# Tuning a nanobody against a RelE/ParE family toxin

Target sequence: MSYRVWIDPSAIAETKATPGNMRQLLKRAMKALATDPRPSDSKELDWPPERFQPRRVKIRNWRIIYAVDDADRWVWVLAVRKRPPYDYGDLAQLLRRIG

Starting nanobody: QVQLQESGGGLVQAGGSLRLSCAASGSTLSNDFAGWYRQAPGKEREFVAGISSTGLGMYADSVKGRFTISRDNAKNTVYLQMNSLKPEDTAVYYCAVSELTDDTIIILGFDVYQYWGQGTQVTVSS

Predicted structure:
Amino acid sequence: MSYRVWIDPSAIAETKATPGNMRQLLKRAMKALATDPRPSDSKELDWPPERFQPRRVKIRNWRIIYAVDDADRWVWVLAVRKRPPYDYGDLAQLLRRIG
Amino acid sequence: QVQLQESGGGLVQAGGSLRLSCAASGSTLSNDFAGWYRQAPGKEREFVAGISSTGLGMYADSVKGRFTISRDNAKNTVYLQMNSLKPEDTAVYYCAVSELTDDTIIILGFDVYQYWGQGTQVTVSS
């Protein structure tokens, strides 16, 4: 059963700013979340159990930070970050965009 | 085939409030994602808030806590309640809607919304 994917405008801007052909790889990975919001190369982020489950998927040195809402079948892509040095310190702020 | 009309804009003092409305006509939207965007002179159009057909909202960081998006599906209308307005909120505000289908893959954000309104001016004086 597929999910709808919404990509935050800041995540769009971050994706467009990536070097080389990373933009297309990241867009493809975001599209794939519609059919599999928990791919094998993703990881649940450390967060209290809530309706929205924050996760990340790894694409080379980049991370897609997203939240899964199984009740309404939404994926909310919140950020695209380069790791290193990204440390997930802004996760609470990212999640507050959803309400 | 769907037309969007914004209303509720105007001139207001800083700290004041306005309520924008976006009425859809021409077809009934039953499963959609609607949003408000704004554009100030010399700037790119930017996201303000969005809402799912079930009422779940999303907000830009710059407006979270001050603006509230809501919808009345019976009236086919989306609202933006704007409180604690600042001069920086001065812009033309646009309503946008994308119909969601039961297709397996829908990616909003990189795709252009299907329908856009004409815009309503909001001016916040200091």

The target was a type II toxin-antitoxin system RelE/ParE family toxin from Chloroflexota, or possibly one domain of it. Residues are numbered sequentially along each chain, without an antibody numbering scheme. All structures and binding changes described here were predicted by computer, and none was measured in the laboratory.

The site centred on the target's strand residues Trp6, Trp74 and Trp76. The nanobody's CDR1 rested on these tryptophans, CDR2 reached toward the target's C-terminus, and CDR3 ran alongside target Val5 and Ile7. Each variant was built on the running best, initially the starting nanobody, and compared with it.

## 1. Phe33Lys/Leu56Ser/Phe110Gly

The prediction for Phe33Lys/Leu56Ser/Phe110Gly was much weaker binding. Phe33 in CDR1 had touched all three target tryptophans, Leu56 in CDR2 had covered target Phe52, Trp76 and Ile98, and Phe110 in CDR3 had lain against target Ile7, Ile12, Thr15 and Lys27. The variant could not be placed reliably. Losing so much nonpolar surface was a plausible cause, although no single mutation could be blamed.

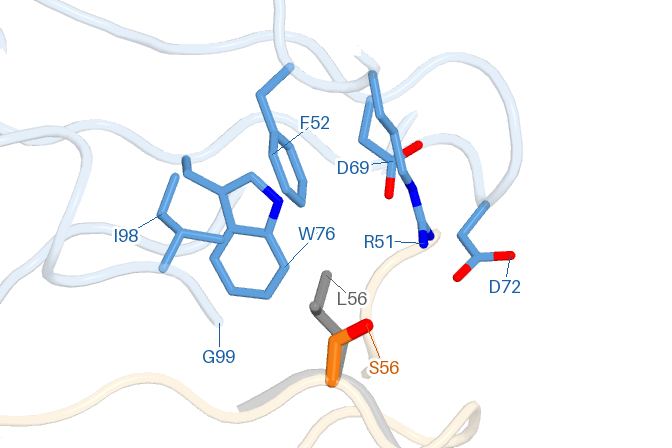
Leu56Ser, laid onto the earlier pose near target Phe52, Trp76 and Ile98, with the old side chain gray, the new one orange and target residues blue. Dashes in these pictures mark polar contacts in a single prediction; a bond that most other predictions lack is treated as absent in the text.

## 2. Leu56Thr/Gly57Thr

With Leu56Thr/Gly57Thr in CDR2, the nanobody was expected to bind less readily. Thr56 kept target Trp76 and hydrogen-bonded to target Arg51, but gave up target Phe52 and Ile98. Thr57 preserved the backbone hydrogen bond to target Gly99. The new polar contact may not have repaid the lost packing in this setting.

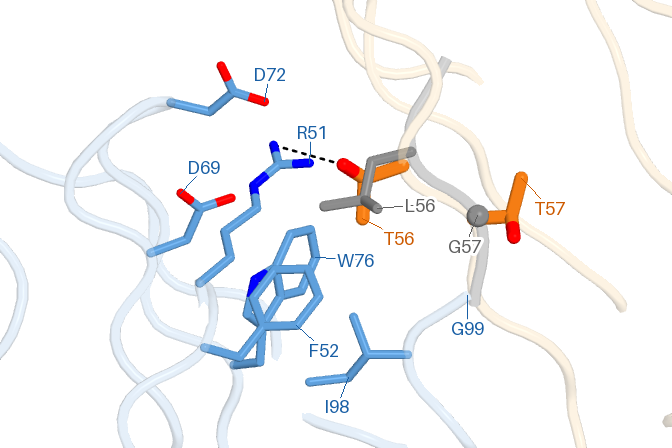
Leu56Thr/Gly57Thr near target Arg51, Phe52, Trp76 and Gly99.

## 3. Thr104Ile/Ile106Pro

Computed binding for Thr104Ile/Ile106Pro was far weaker. Both CDR3 positions had only grazed the target. Ile104 now brushed target Arg4 instead of Tyr3, and Pro106 packed on target Ala34. These contacts did not explain the decline, though proline, which restricts the backbone and lacks an amide hydrogen, may have distorted the loop.

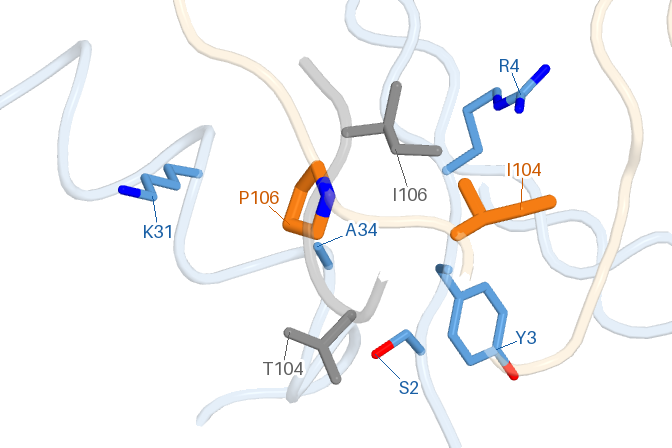
Thr104Ile/Ile106Pro near target Tyr3, Arg4 and Ala34.

## 4. Gly57Leu/Asp103Glu

Gly57Leu/Asp103Glu was judged much worse in predicted binding. Gly57 had bonded to target Gly99 through its backbone, while Asp103 in CDR3 had no lasting partner. No dependable pose emerged, so crowding by leucine near the target's C-terminus remained a conjecture.

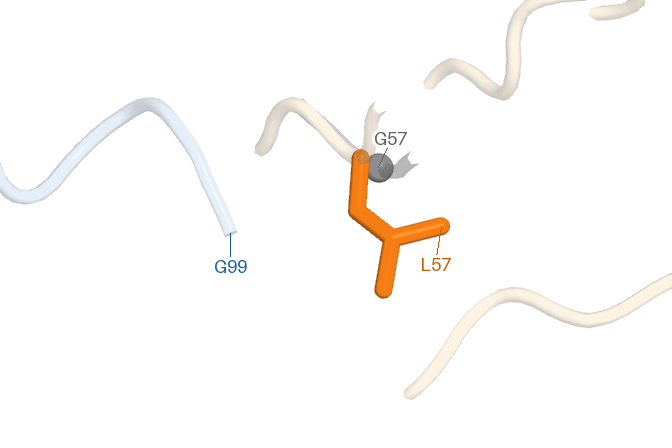
Gly57Leu, laid onto the earlier pose beside target Gly99.

## 5. Thr54Arg/Tyr113Leu

Carrying Thr54Arg/Tyr113Leu, the nanobody was predicted to bind less well. In CDR2, Arg54 replaced a hydrogen bond to target Asp72 with a salt bridge and packing. In CDR3, Leu113 lost the tyrosine's faint contact with target Trp6, and framework Asp61 stopped packing on target Arg97. An exposed salt bridge competes with water and may have offered little compensation.

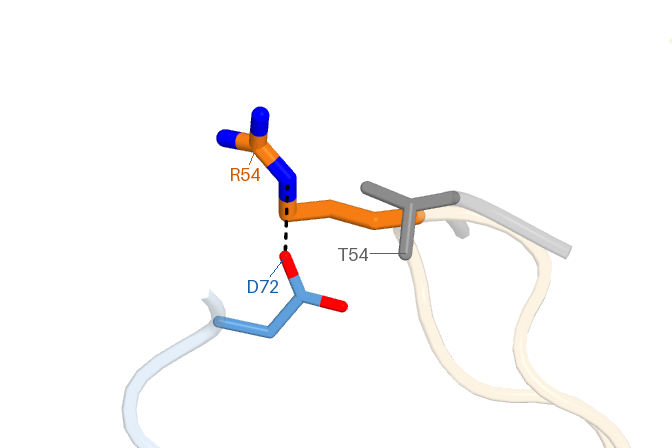
Thr54Arg beside target Asp72.

## 6. Asn31Arg/Phe33Tyr

For Asn31Arg/Phe33Tyr in CDR1, the calculation gave much weaker binding. Asn31 had grazed target Arg4, so arginine could have brought like charges together. Tyrosine added a hydroxyl where Phe33 had met the target tryptophans. Either might have been disruptive, but the pose was too uncertain to tell.

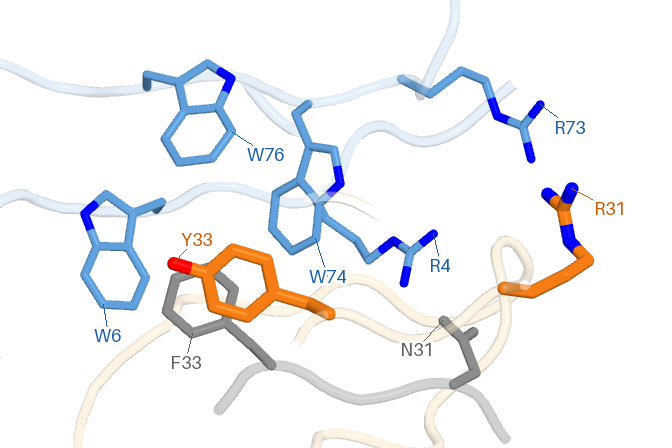
Asn31Arg/Phe33Tyr near target Arg4, Trp6, Trp74 and Trp76.

## 7. Leu108Gly/Gly109Ile

The predicted verdict on Leu108Gly/Gly109Ile in CDR3 was little difference. Position 108 lost its packing on target Trp6 and Trp74 and its backbone bonds to target Val5 and Ile7. However, Ile109 packed on target Ile12, and binder Ile107 picked up a backbone bond to target Ile7. Neighbouring residues apparently could share these duties. The variant was not retained.

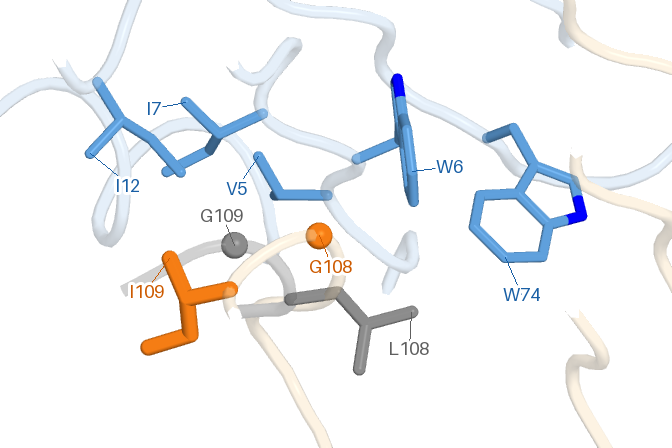
Leu108Gly/Gly109Ile near target Val5, Trp6, Ile7 and Ile12.

## 8. Phe33Leu/Ile107Gln

After Phe33Leu/Ile107Gln, the nanobody was expected to bind far less readily. Leucine removed the aromatic ring from the target tryptophans, and glutamine put a polar group where Ile107 had packed on target Ile7 and Lys31. Both plausibly weakened nonpolar packing, though no credible pose was available to confirm it.

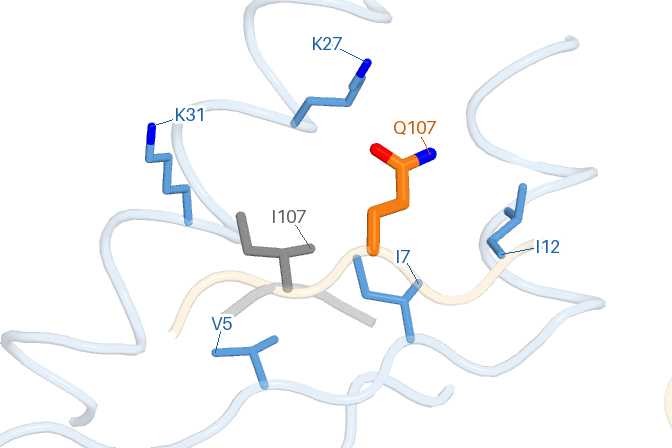
Ile107Gln, laid onto the earlier pose near target Ile7 and Lys31.

## 9. Ser52Thr/Leu56Thr

Computed binding for Ser52Thr/Leu56Thr in CDR2 was much tighter. Ser52 had touched target Trp74, whereas threonine, with its extra methyl group, also reached Trp76. Thr56 again bonded to target Arg51 and lost Ile98, but this time held both Phe52 and Trp76. Framework Lys64 gained packing on target Arg96. The contrast with variant 2 suggested that the value of Thr56 depended on its neighbours. This variant became the running best.

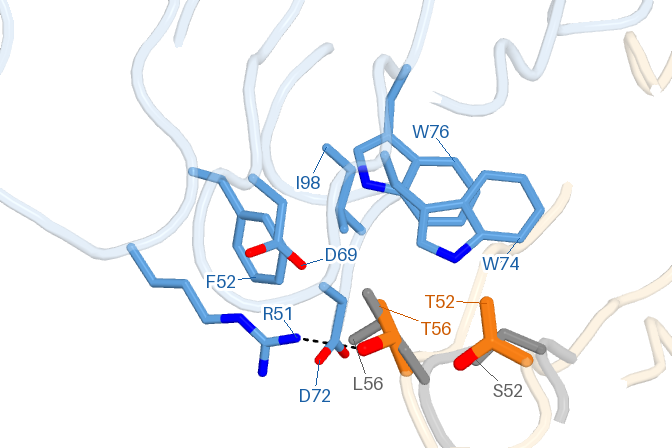
Ser52Thr/Leu56Thr near target Arg51, Phe52, Trp74 and Trp76.

## 10. Thr54Pro/Thr101Val

Thr54Pro/Thr101Val was rated about equal in predicted binding. Pro54 still packed on target Asp72 but lost the hydrogen bond, and Val101 in CDR3 lost a backbone bond to target Arg4. These polar contacts seemed dispensable here. Neither mutation was kept.

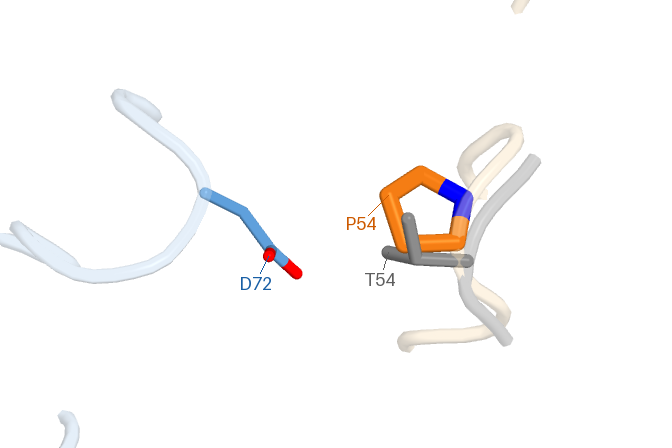
Thr54Pro beside target Asp72.

## 11. Phe33Tyr/Leu108Met

With Phe33Tyr/Leu108Met, the nanobody was modelled as binding less readily. Tyr33 kept target Trp6 but lost Trp74 and Trp76, suggesting that its hydroxyl fitted poorly among the rings. Position 108 shifted from target Trp6 to Ile7, and binder Met58 lost target Ile98, so tyrosine may not have been solely responsible.

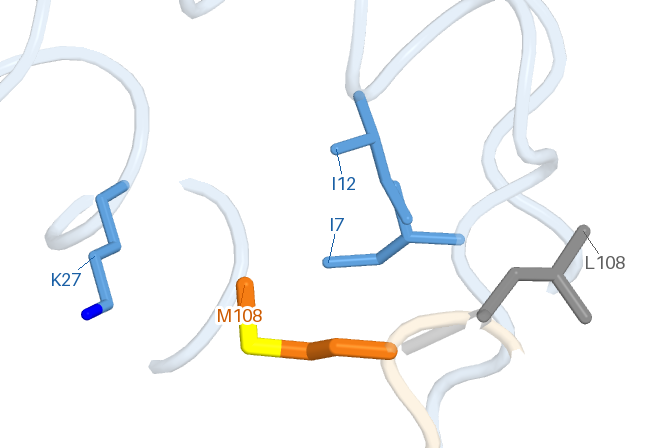
Leu108Met near target Ile7, Ile12 and Lys27, with the old binder laid onto the new pose.

## 12. Ile105Thr/Phe110Leu

The calculation for Ile105Thr/Phe110Leu in CDR3 gave tighter binding. In the running best, Ile105 had only skimmed target Val5 and Lys31. Thr105 formed a backbone-to-backbone hydrogen bond with Val5, and binder Thr104 gained a backbone bond to target Arg4. Position 110 had by now lost steady contact, and leucine did not restore it. Threonine suits extended chains and may have helped the loop pair with the target strand. Both mutations entered the running best.

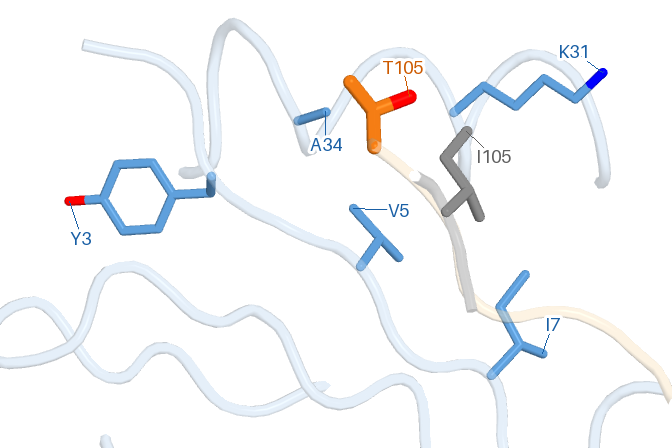
Ile105Thr near target Val5, Ile7 and Lys31.

## 13. Asp102Glu/Ile106Val

For Asp102Glu/Ile106Val in CDR3, the prediction was essentially no change. Glu102 lost a marginal contact with target Arg4, while Val106 kept target Val5 and Lys31 and added Ile7. Either branched nonpolar residue appeared adequate at 106, and the running best stood.

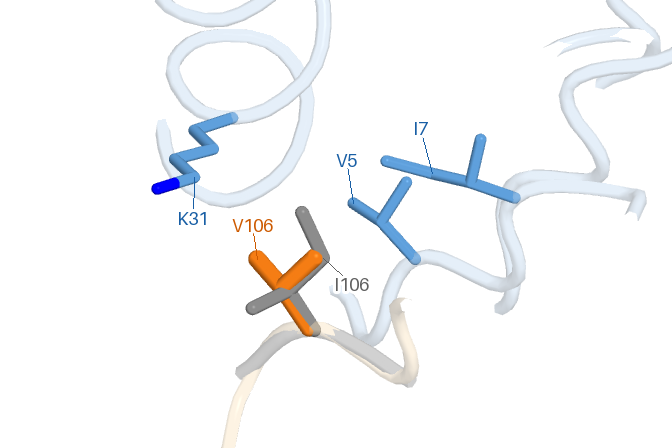
Ile106Val near target Val5, Ile7 and Lys31.

## 14. Thr52Phe/Thr105Arg

Bearing Thr52Phe/Thr105Arg, the nanobody was predicted to bind far less well. Binder Phe52 kept target Trp74 but lost Trp76, and binder Thr56 lost target Phe52. Arg105 retained the bond to target Val5 and reached target Ser2, but binder Thr104 lost its bond to target Arg4. The larger side chains probably displaced their neighbours.

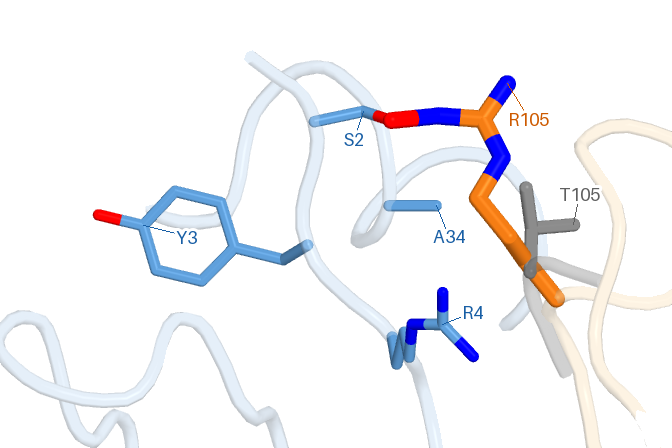
Thr105Arg near target Ser2, Tyr3 and Arg4.

## 15. Thr56Tyr/Leu108Phe

Computed binding for Thr56Tyr/Leu108Phe was weaker. Tyr56 still bonded to target Arg51 and packed on Arg51 and Phe52, but no longer touched Trp76. Phe108 met target Ile7 and Ile12, just as leucine had in the running best. The lost tryptophan contact was the most evident explanation.

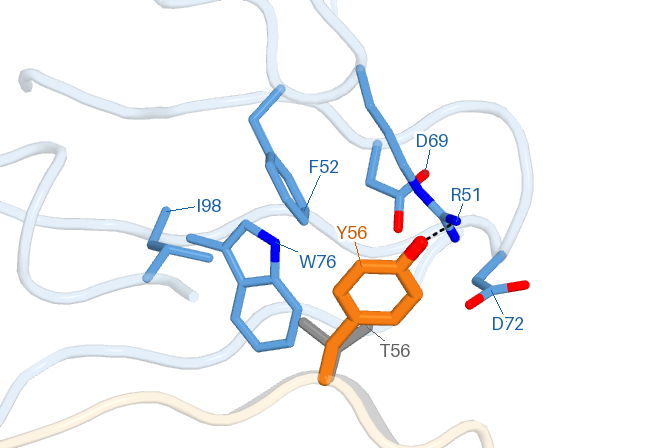
Thr56Tyr near target Arg51, Phe52 and Trp76.

## 16. Gly57Thr/Met58Ile/Thr104Val

Gly57Thr/Met58Ile/Thr104Val was judged better in predicted binding. Each position kept its partners: target Gly99 for Thr57, target Trp6, Trp76 and Arg97 for Ile58, and target Arg4 for Val104. Binder Thr56, Tyr59 and Leu100 gained hydrogen bonds to target Asp72, Arg97 and Arg4, respectively, although binder Asp61 lost its salt bridge to Arg97. The β-branched residues may have steadied the loops, but their contributions could not be separated. All three joined the running best.

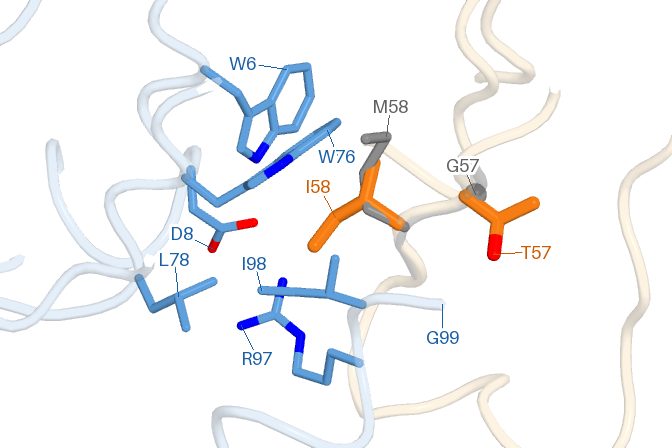
Gly57Thr/Met58Ile near target Trp6, Trp76, Arg97 and Gly99.

## 17. Asn31Ile/Tyr113Pro

With Asn31Ile/Tyr113Pro, the nanobody was expected to bind much less readily. The two positions lost only faint contacts, with target Arg4 and Trp6 respectively. However, binder Phe33 left target Trp76, and binder Leu100 and Val104 lost their backbone bonds to Arg4, which gained a salt bridge with binder Asp32. The mutations probably acted indirectly, through loop shape.

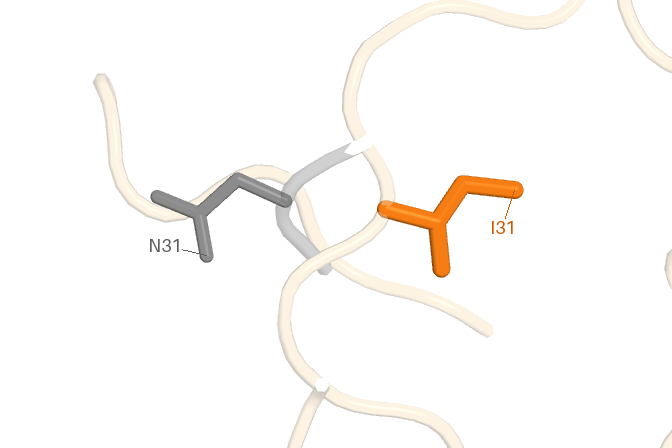
Asn31Ile, with the old binder laid onto the new pose and no target residue close enough to be drawn.

## What the target wants from a binder

The best design overall was variant 16, which carried Ser52Thr/Leu56Thr/Gly57Thr/Met58Ile/Thr104Val/Ile105Thr/Phe110Leu. Its interface was modelled with confidence, and its predicted binding was far better than that of the starting nanobody.

Final nanobody: QVQLQESGGGLVQAGGSLRLSCAASGSTLSNDFAGWYRQAPGKEREFVAGITSTGTTIYADSVKGRFTISRDNAKNTVYLQMNSLKPEDTAVYYCAVSELTDDVTIILGLDVYQYWGQGTQVTVSS

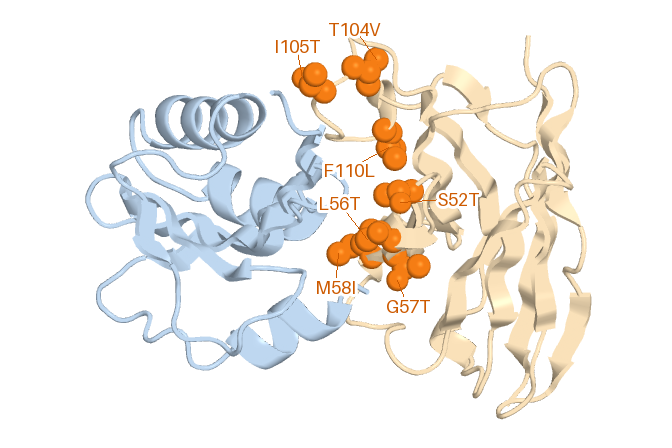
The final complex, with the target pale blue, the binder pale orange and the side chains that differ from the start as orange spheres.

The predictions favored close, largely nonpolar coverage of target Trp6, Trp74 and Trp76, supplied by binder Phe33, Phe47, Thr52, Ile58, Leu100 and Ile107. In CDR2 they favored compact β-branched side chains, with Thr56 both packing on target Phe52 and Trp76 and bonding to Arg51 and Asp72. Binder Thr57 and Tyr59 held the target's C-terminal segment through backbone bonds.

In CDR3, the favored arrangement hydrogen-bonded the backbone to target Arg4, Val5 and Ile7. It combined threonine at binder position 105 with aliphatic residues at 106 to 108, which covered the target strand and neighbouring Ile12 and Lys31.

The predictions argued against replacing binder Phe33, placing aromatic rings at 52 or 56, introducing proline at 106, or disturbing Asn31 and Tyr113, although each warning came from combined mutations. Variants that gained a salt bridge while losing contacts elsewhere fared worse, and the favored designs preserved both the tryptophan packing and the backbone pairing.